Mutating a nanobody against the XisI protein

Target, the bacterial XisI protein: MDKLESYRCCIQTLLEKYAQSKFLNNEAENQLFFDPIRNHYQLMRVGWKDLERIYYTVLHFDIKDGKIWLQHNATDVDVGQELMEMGVAQEDIVLGLHPAYKRPYTGYGIA

Starting nanobody, numbered sequentially along its chain: QVQLVESGGGLVQPRGSLRLSCAASGFTSNIGLMSWYRQAPGKEREMVSTISRRGSLINYSDSVKGRFTISRDNAKNTVYLHMNSLKPEDTAVYYCNALSVYENPWGQGTQVTVSS

This is the structural model for those sequences.
């Protein structure tokens, strides 16, 4: 049937895991932004470390035309492999953080 | 033939507990994410909990966190939902879903009724 809902669950499950990370001194928090209508999914870190502003996107996924687009990844983890472990087809993962001409060399989908 | 079969539903008093099971069979590839959903009368179906194949990625809806626990036994291709501290608002048909590369079936559901 329609994989769209299952793919939404994969993304949300992955982002919830990364949102559980703890900061050493609790100066920052993880913020989840889920828009299942427009299929935008984001985890941000927001806060302060002394006088330094902590404000950045950790992970950003979109779903476009039945495929999961990784738009941003500030982690050192290959989150595409984690999605495949959850049953997402390799060709349904697009590394949107790379320009289109590089995507054929990633082993993931090319949109 | 790919199949998911839920069991363990029933009638229970508030603050009671139930254990749901969902047995998977007929899959041609490894089962990835397994999920529990529920649908109460007059409401949209909603996600309750999800678990990845290795159990390293688990999610719960806010309404069940701290009360429900998901687990799986890959040798039996079975996912469980341990429901504690049940409330009348947990009354629903509970559905199992499984995602693999080739199959994404739903179970037929098991009724959970928490009497007030």

All structures and effects on binding described here are computed, and none has been tested by experiment.

The first mutant carries p.Asn30Asp in the nanobody's CDR1 and is predicted to improve binding over the starting design. The mutation replaces a neutral amide with a negatively charged carboxylate of similar shape. Neither side chain keeps a steady contact with the target, so the contacts do not explain the gain. This mutant becomes the current lead.

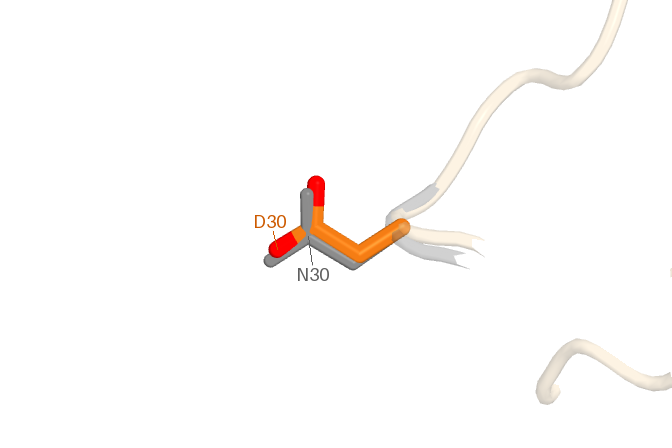
Close-up of p.Asn30Asp, with the old side chain gray and the new one orange; target residues, blue in these close-ups, are too distant to be drawn here. These views use one predicted model apiece and draw its polar contacts as dashes; the description keeps to bonds found in a majority of the models.

With p.Leu33Val + p.Val101Pro, predicted binding is improved. In CDR1, Val33 gives up the leucine's packing against target Cys9 and Cys10 but retains both the packing and the backbone hydrogen bond with Met86. In CDR3, Pro101 preserves a backbone hydrogen bond to target Lys3 and lies against Gly87 as well as Ala89. Proline restricts backbone motion and may steady the loop, though the two effects cannot be separated. Nearby, binder Thr50 trades its hydrogen bond to target Thr13 for packing. Both mutations join the current lead.

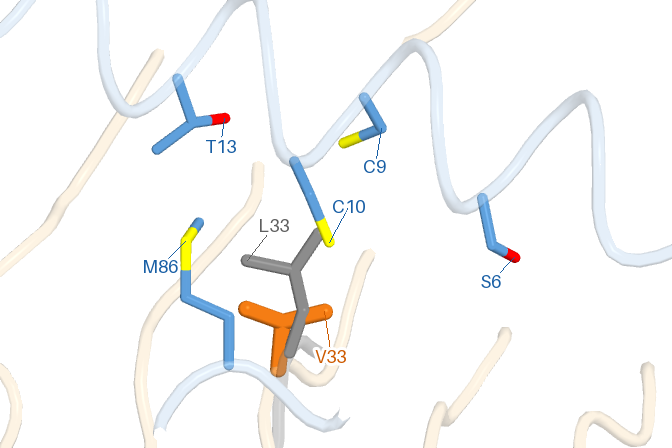
Close-up of p.Leu33Val with target Ser6, Cys9, Cys10, Thr13 and Met86.

The pair p.Ser29Tyr + p.Pro101Leu ranks far worse than the current lead, and no reliable binding pose emerges. Binder Ser29 has no lasting target contact, whereas Pro101 rests on the target's Gly87–Ala89 loop. A larger, more flexible leucine may fit that loop poorly, but the bulky tyrosine could also disturb CDR1. Neither is kept.

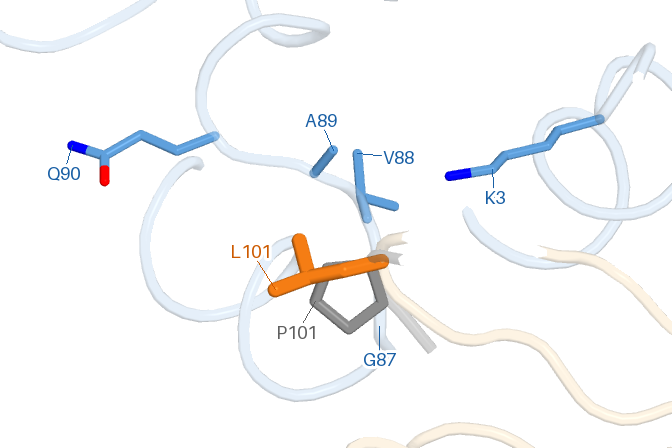
Close-up of p.Pro101Leu laid onto the earlier pose, with target Lys3 and Gly87 to Gln90.

On its own, p.Thr50Ile in CDR2 strongly underperforms in silico. Binder Thr50 sits against Cys9 and Thr13 on a target helix. With isoleucine the nanobody shifts: residue 50 now meets target Lys102 and Tyr105, and binder Asn59 loses target Thr13 and Glu16. Isoleucine is branched like threonine but larger and without a hydroxyl, which suggests that the original site prefers a small, partly polar residue. Thr50 stays.

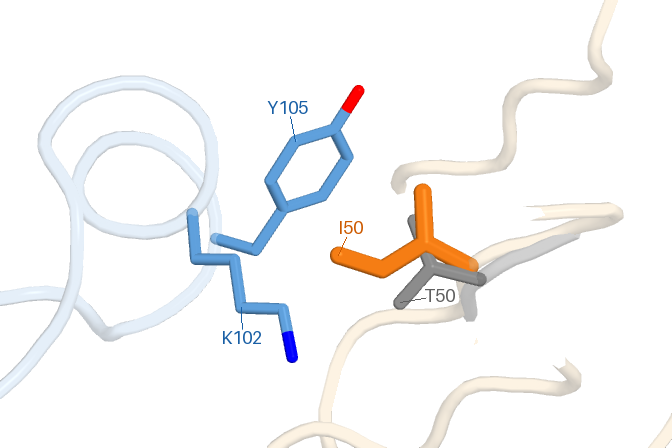
Close-up of p.Thr50Ile, with the old binder laid onto the new pose and target Lys102 and Tyr105 drawn.

Combining p.Gly32Asn + p.Leu57Val is predicted to impair binding severely, leaving the placement of the nanobody uncertain. In the current lead, CDR1 Gly32 just brushes target Glu85, Met86 and Gly87, while CDR2 Leu57 packs against target Lys17 and Met86. Asparagine might crowd the first site, and the shorter valine might fall short of the second. The pair is set aside without a way to divide the blame.

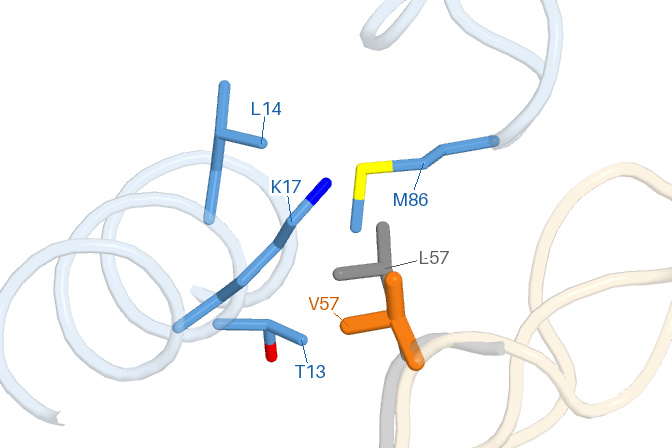
Close-up of p.Leu57Val laid onto the earlier pose, with target Thr13, Leu14, Lys17 and Met86.

The single mutation p.Gly32Leu comes out far behind in the prediction, with no dependable pose. Here position 32 alone is responsible. A lightly touching glycine can look like an opportunity to add packing, but it may be what lets CDR1 approach the target closely enough for binder Val33 to hydrogen-bond with the Met86 backbone. Glycine also allows backbone angles that other residues resist. The current lead retains it.

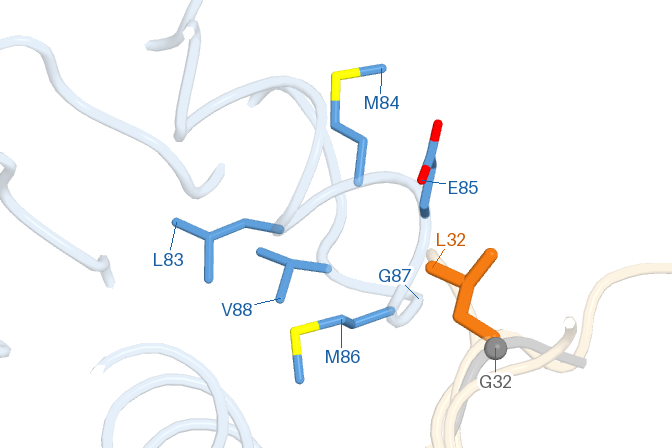
Close-up of p.Gly32Leu laid onto the earlier pose, with target Leu83 to Val88.

For p.Gly32Phe + p.Asn97Leu, predicted binding is sharply reduced and the complex cannot be modeled with confidence. Phenylalanine puts a ring where leucine was already poorly tolerated. In CDR3, Leu97 lacks the amide through which Asn97 hydrogen-bonds to target Ser6. Either could be damaging, so this says little about position 97 by itself. Both are dropped.

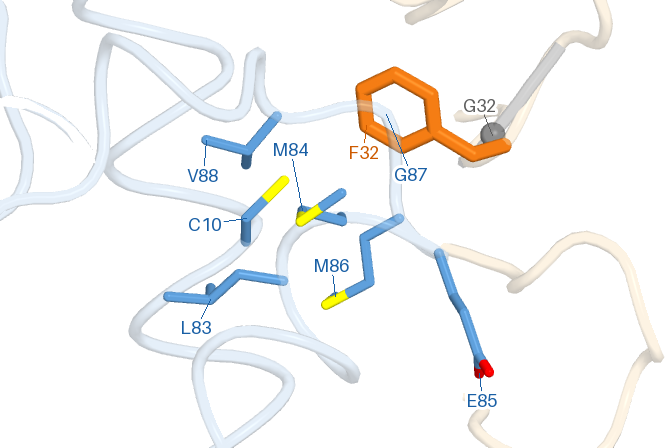
Close-up of p.Gly32Phe laid onto the earlier pose, with target Cys10 and Leu83 to Val88.

Next, p.Asn59Ser + p.Ser100Lys ranks much worse than the current lead. CDR2 Asn59 hydrogen-bonds to target Thr13 and packs against Thr13 and Glu16; the shorter serine still touches Thr13 but bonds to Glu16 instead. CDR3 Ser100 grazes target Lys3 and Gly87, while Lys100 grazes only Gly87. Binder Tyr102 gains a hydrogen bond to target Glu91, but Pro101 loses its bond to target Lys3 and Trp106 leaves target Glu5. The new bonds apparently do not compensate for a looser hold on the start of the target helix, and neither mutation is retained.

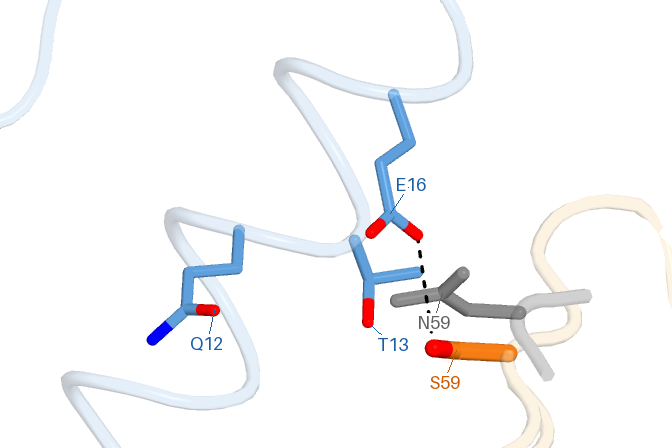
Close-up of p.Asn59Ser with target Gln12, Thr13 and Glu16.

The triple mutant p.Ser35Trp + p.Leu99Trp + p.Pro101Asn underperforms heavily in silico and yields no trustworthy pose. Binder Ser35 makes only glancing contact with target Cys9, and Leu99 nestles among target Ser6, Tyr7, Gly87 and Val88, where helix and loop meet. The tryptophans may overfill these sites, while Asn101 gives up the proline's rigidity. The causes remain entangled, and the current lead stands.

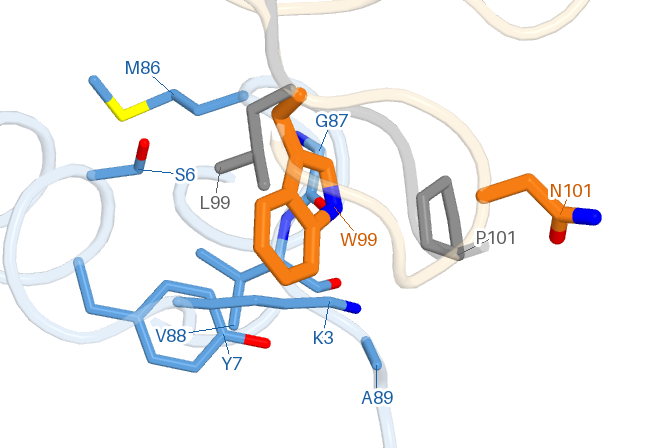
Close-up of p.Leu99Trp and p.Pro101Asn laid onto the earlier pose, with target Lys3, Ser6, Tyr7 and Met86 to Ala89.

The combination p.Leu57Met + p.Ile58Tyr + p.Tyr102Glu comes out ahead in the prediction. Binder Met57 packs against target Lys17 and Met86, just as leucine did. Tyr58 brushes target Thr13, whereas isoleucine had no steady partner. Glu102, like the tyrosine before it, only skims target Lys3. Its negative charge might be favorable near that lysine, but no salt bridge appears, and such small contact changes do not identify the source of the gain. All three enter the current lead.

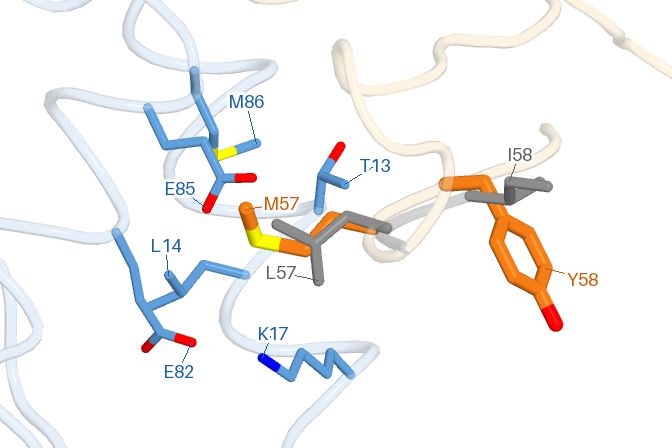
Close-up of p.Leu57Met and p.Ile58Tyr with target Thr13, Leu14, Lys17, Glu82, Glu85 and Met86.

Predicted binding is greatly reduced by p.Ser100Arg, and the pose becomes unreliable. Binder Ser100 lies at the edge of target Lys3 and Gly87. Like the earlier lysine at this position, arginine is long and positively charged, so it could crowd the loop or be repelled by target Lys3. A residue with little direct contact can still be sensitive to replacement. Ser100 remains.

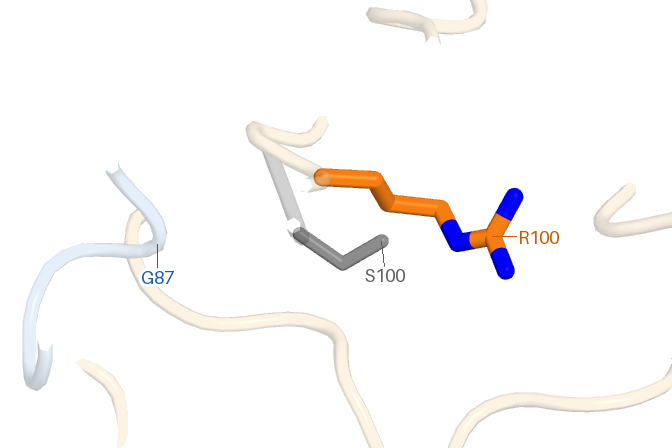
Close-up of p.Ser100Arg laid onto the earlier pose, with target Gly87.

The mutant p.Ser35Phe + p.Tyr58Leu + p.Asn104Val falls well behind the current lead in the prediction. Binder Phe35 packs against target Met1, Ser6 and Cys9, reaching further than serine, while Leu58 still only brushes target Thr13. In CDR3, Val104 exchanges the asparagine's Lys3 packing and Ser6 hydrogen bond for a backbone bond with target Met1. Framework Arg45 also loses its salt bridge to target Glu5. Contacts with the probably mobile chain end seem a poor substitute for those with the helix, although no one mutation can be blamed. None is carried forward.

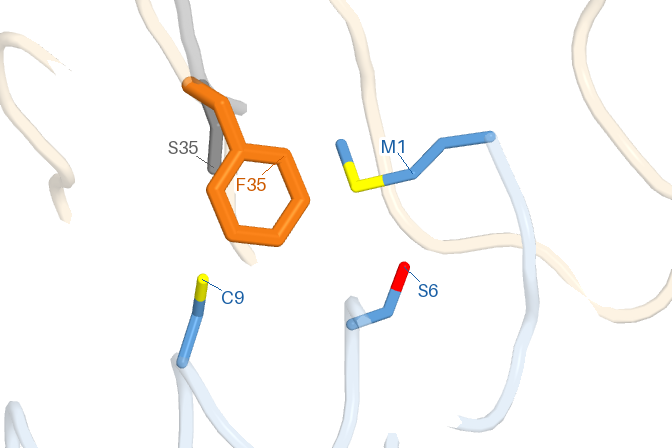
Close-up of p.Ser35Phe with target Met1, Ser6 and Cys9.

By itself, p.Leu99Phe is predicted to impair binding considerably. The ring keeps the leucine's contacts with target Ser6, Tyr7 and Gly87 and reaches Cys10 in place of Lys3. Some contacts form elsewhere, but binder Asn97 loses its hydrogen bond to target Ser6, and framework Tyr37 and Arg45 lose their packing and salt bridge, respectively, with target Glu5. The larger side chain probably fits only by displacing the surrounding interface. Leu99 is kept.

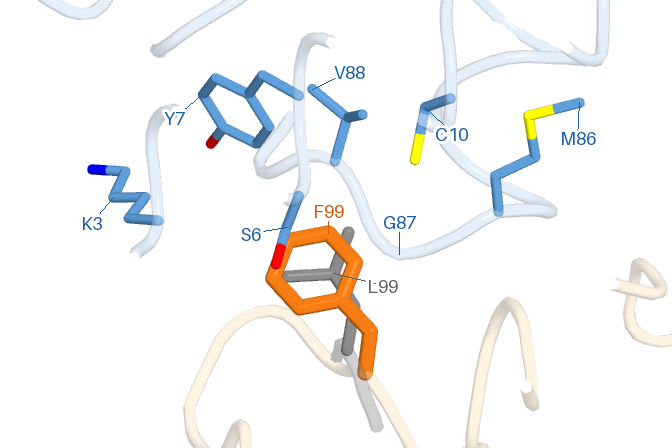
Close-up of p.Leu99Phe with target Lys3, Ser6, Tyr7, Cys10 and Met86 to Val88.

With p.Asn97Ser + p.Ser100Pro, the design ranks far worse and has no well-defined pose. Serine at binder position 97 is polar but may be too short to maintain the asparagine's bond to target Ser6. Proline at 100, directly before Pro101, could force CDR3 into an unsuitable shape beside target Lys3 and Gly87. Either or both may be responsible, and the pair is discarded.

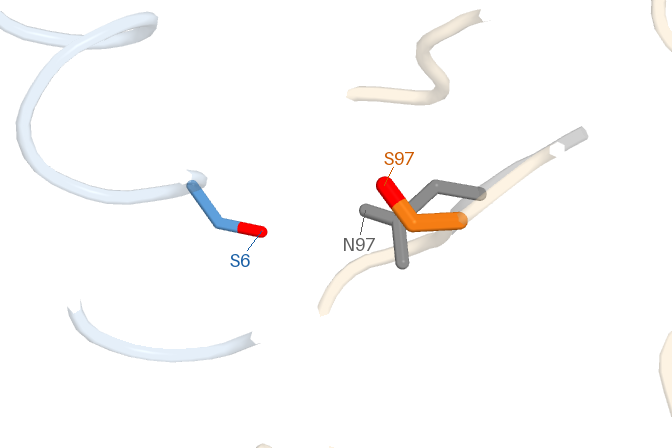
Close-up of p.Asn97Ser with target Ser6.

The mutation p.Leu99Tyr underperforms by a wide margin in silico, without a convincing pose. Tyrosine brings a ring and a hydroxyl to the spot where leucine fits among target Lys3, Ser6, Tyr7 and Gly87. Together with the phenylalanine result, this suggests that the junction of helix and loop suits leucine's shape better than a rigid aromatic group. The current lead is unchanged.

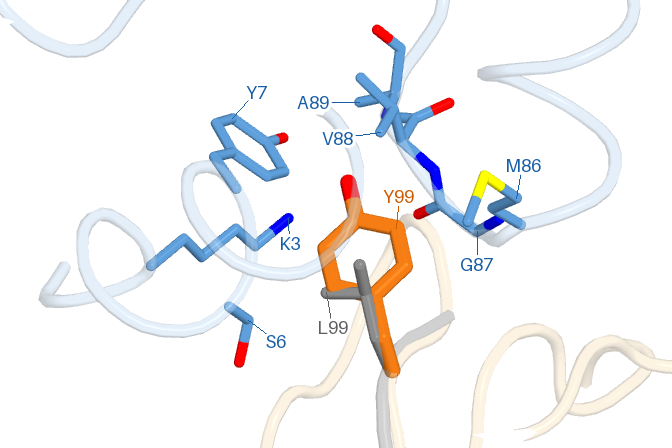
Close-up of p.Leu99Tyr laid onto the earlier pose, with target Lys3, Ser6, Tyr7 and Met86 to Ala89.

For p.Gly32Pro + p.Ser35Ala + p.Asn104Ile, predicted binding is much reduced, and no arrangement of the complex is reliable. Proline constrains the binder's backbone beside target Glu85 to Gly87, alanine removes a hydroxyl near target Cys9, and isoleucine cannot make the side-chain hydrogen bond that Asn104 offers target Ser6. Losing Gly32 might be enough, so the other mutations cannot be judged separately. All three are left out.

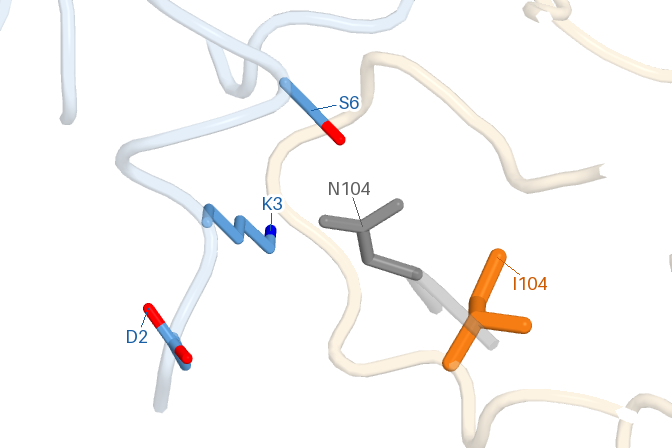
Close-up of p.Asn104Ile laid onto the earlier pose, with target Asp2, Lys3 and Ser6.

The set p.Gly32Met + p.Asn97Thr + p.Leu99Thr is predicted to impair binding greatly, and its pose is unresolved. Methionine adds bulk beside target Met86 and Gly87. Thr97 may not reach target Ser6, and Thr99 offers less hydrophobic surface than leucine to target Tyr7 and its neighbors. Each is a plausible cause, none is isolated, and the current lead stays.

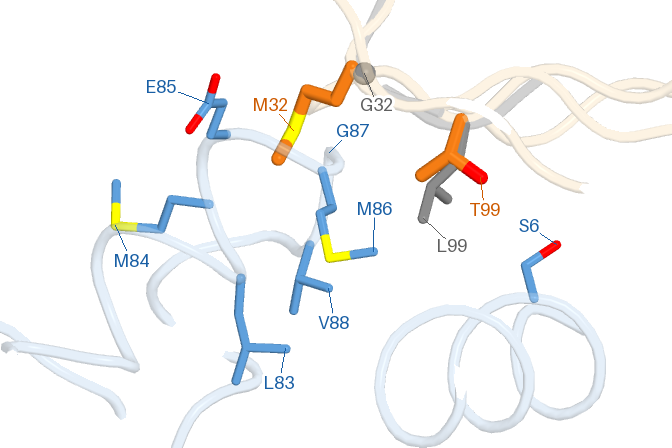
Close-up of p.Leu99Thr and p.Gly32Met laid onto the earlier pose, with target Ser6 and Leu83 to Val88.

The reversion p.Met57Leu leaves predicted binding essentially unchanged. Both binder side chains pack against target Lys17 and Met86, so either seems able to cover this patch. The earlier gain from three mutations therefore probably owes more to Tyr58, Glu102 or both than to methionine. The current lead keeps Met57.

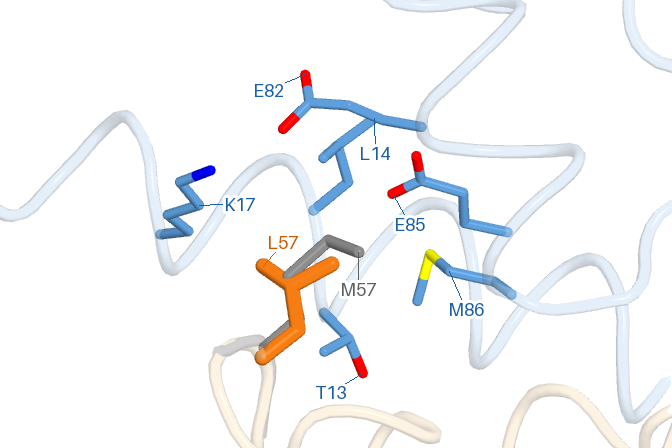
Close-up of p.Met57Leu with target Thr13, Leu14, Lys17, Glu82, Glu85 and Met86.

The best design overall carries p.Asn30Asp + p.Leu33Val + p.Leu57Met + p.Ile58Tyr + p.Val101Pro + p.Tyr102Glu. It far outperforms the starting nanobody in silico, and its interface is modeled with confidence.

Final sequence: QVQLVESGGGLVQPRGSLRLSCAASGFTSDIGVMSWYRQAPGKEREMVSTISRRGSMYNYSDSVKGRFTISRDNAKNTVYLHMNSLKPEDTAVYYCNALSPEENPWGQGTQVTVSS

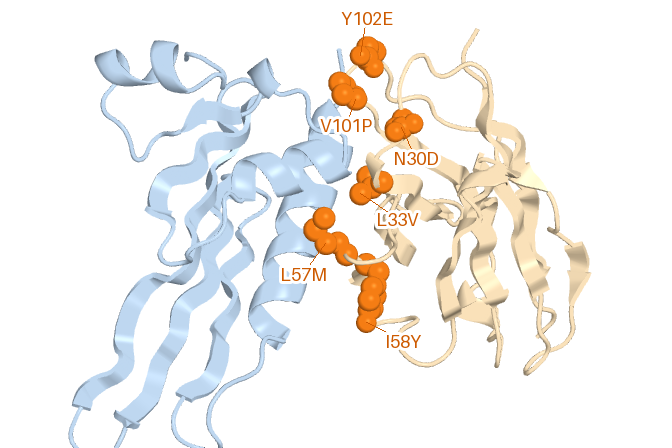
The whole final complex, with the target pale blue, the binder pale orange and the side chains that differ from the start as orange spheres.

The predictions favor a binder that spans the target's helix from Lys3 to Lys17 and the neighboring stretch from Glu85 to Ala89. Medium-sized nonpolar side chains carry the packing: Val33 against target Cys10 and Met86, methionine or leucine at 57 against Lys17 and Met86, Leu99 between helix and loop, and Pro101 on Gly87 and Ala89. Backbone hydrogen bonds link binder Val33 to target Met86 and binder Pro101 to target Lys3.

Polar and charged residues complete the modeled interface. Binder Asn97 and Asn104 hydrogen-bond to target Ser6, and Thr50 and Asn59 rest against target Thr13. Binder Arg54 forms a salt bridge with target Glu85 and Arg45 with target Glu5, which binder Tyr37 and Trp106 also pack against. At the margins, binder Asp30 is favored, as is the combination of Tyr58 and Glu102, for reasons the contacts leave open.

The clearest things to avoid, according to single mutations, are leucine in place of Gly32, isoleucine at 50, an aromatic ring at 99 and arginine at 100. Every other replacement tried for Gly32, Ser35, Asn97 or Asn104 also fares poorly, but only alongside further mutations, so that evidence is weaker. Overall, the predictions favor keeping the closely fitting positions compact and preserving the polar contacts with target Glu5 and Ser6 over adding bulk to reach new partners.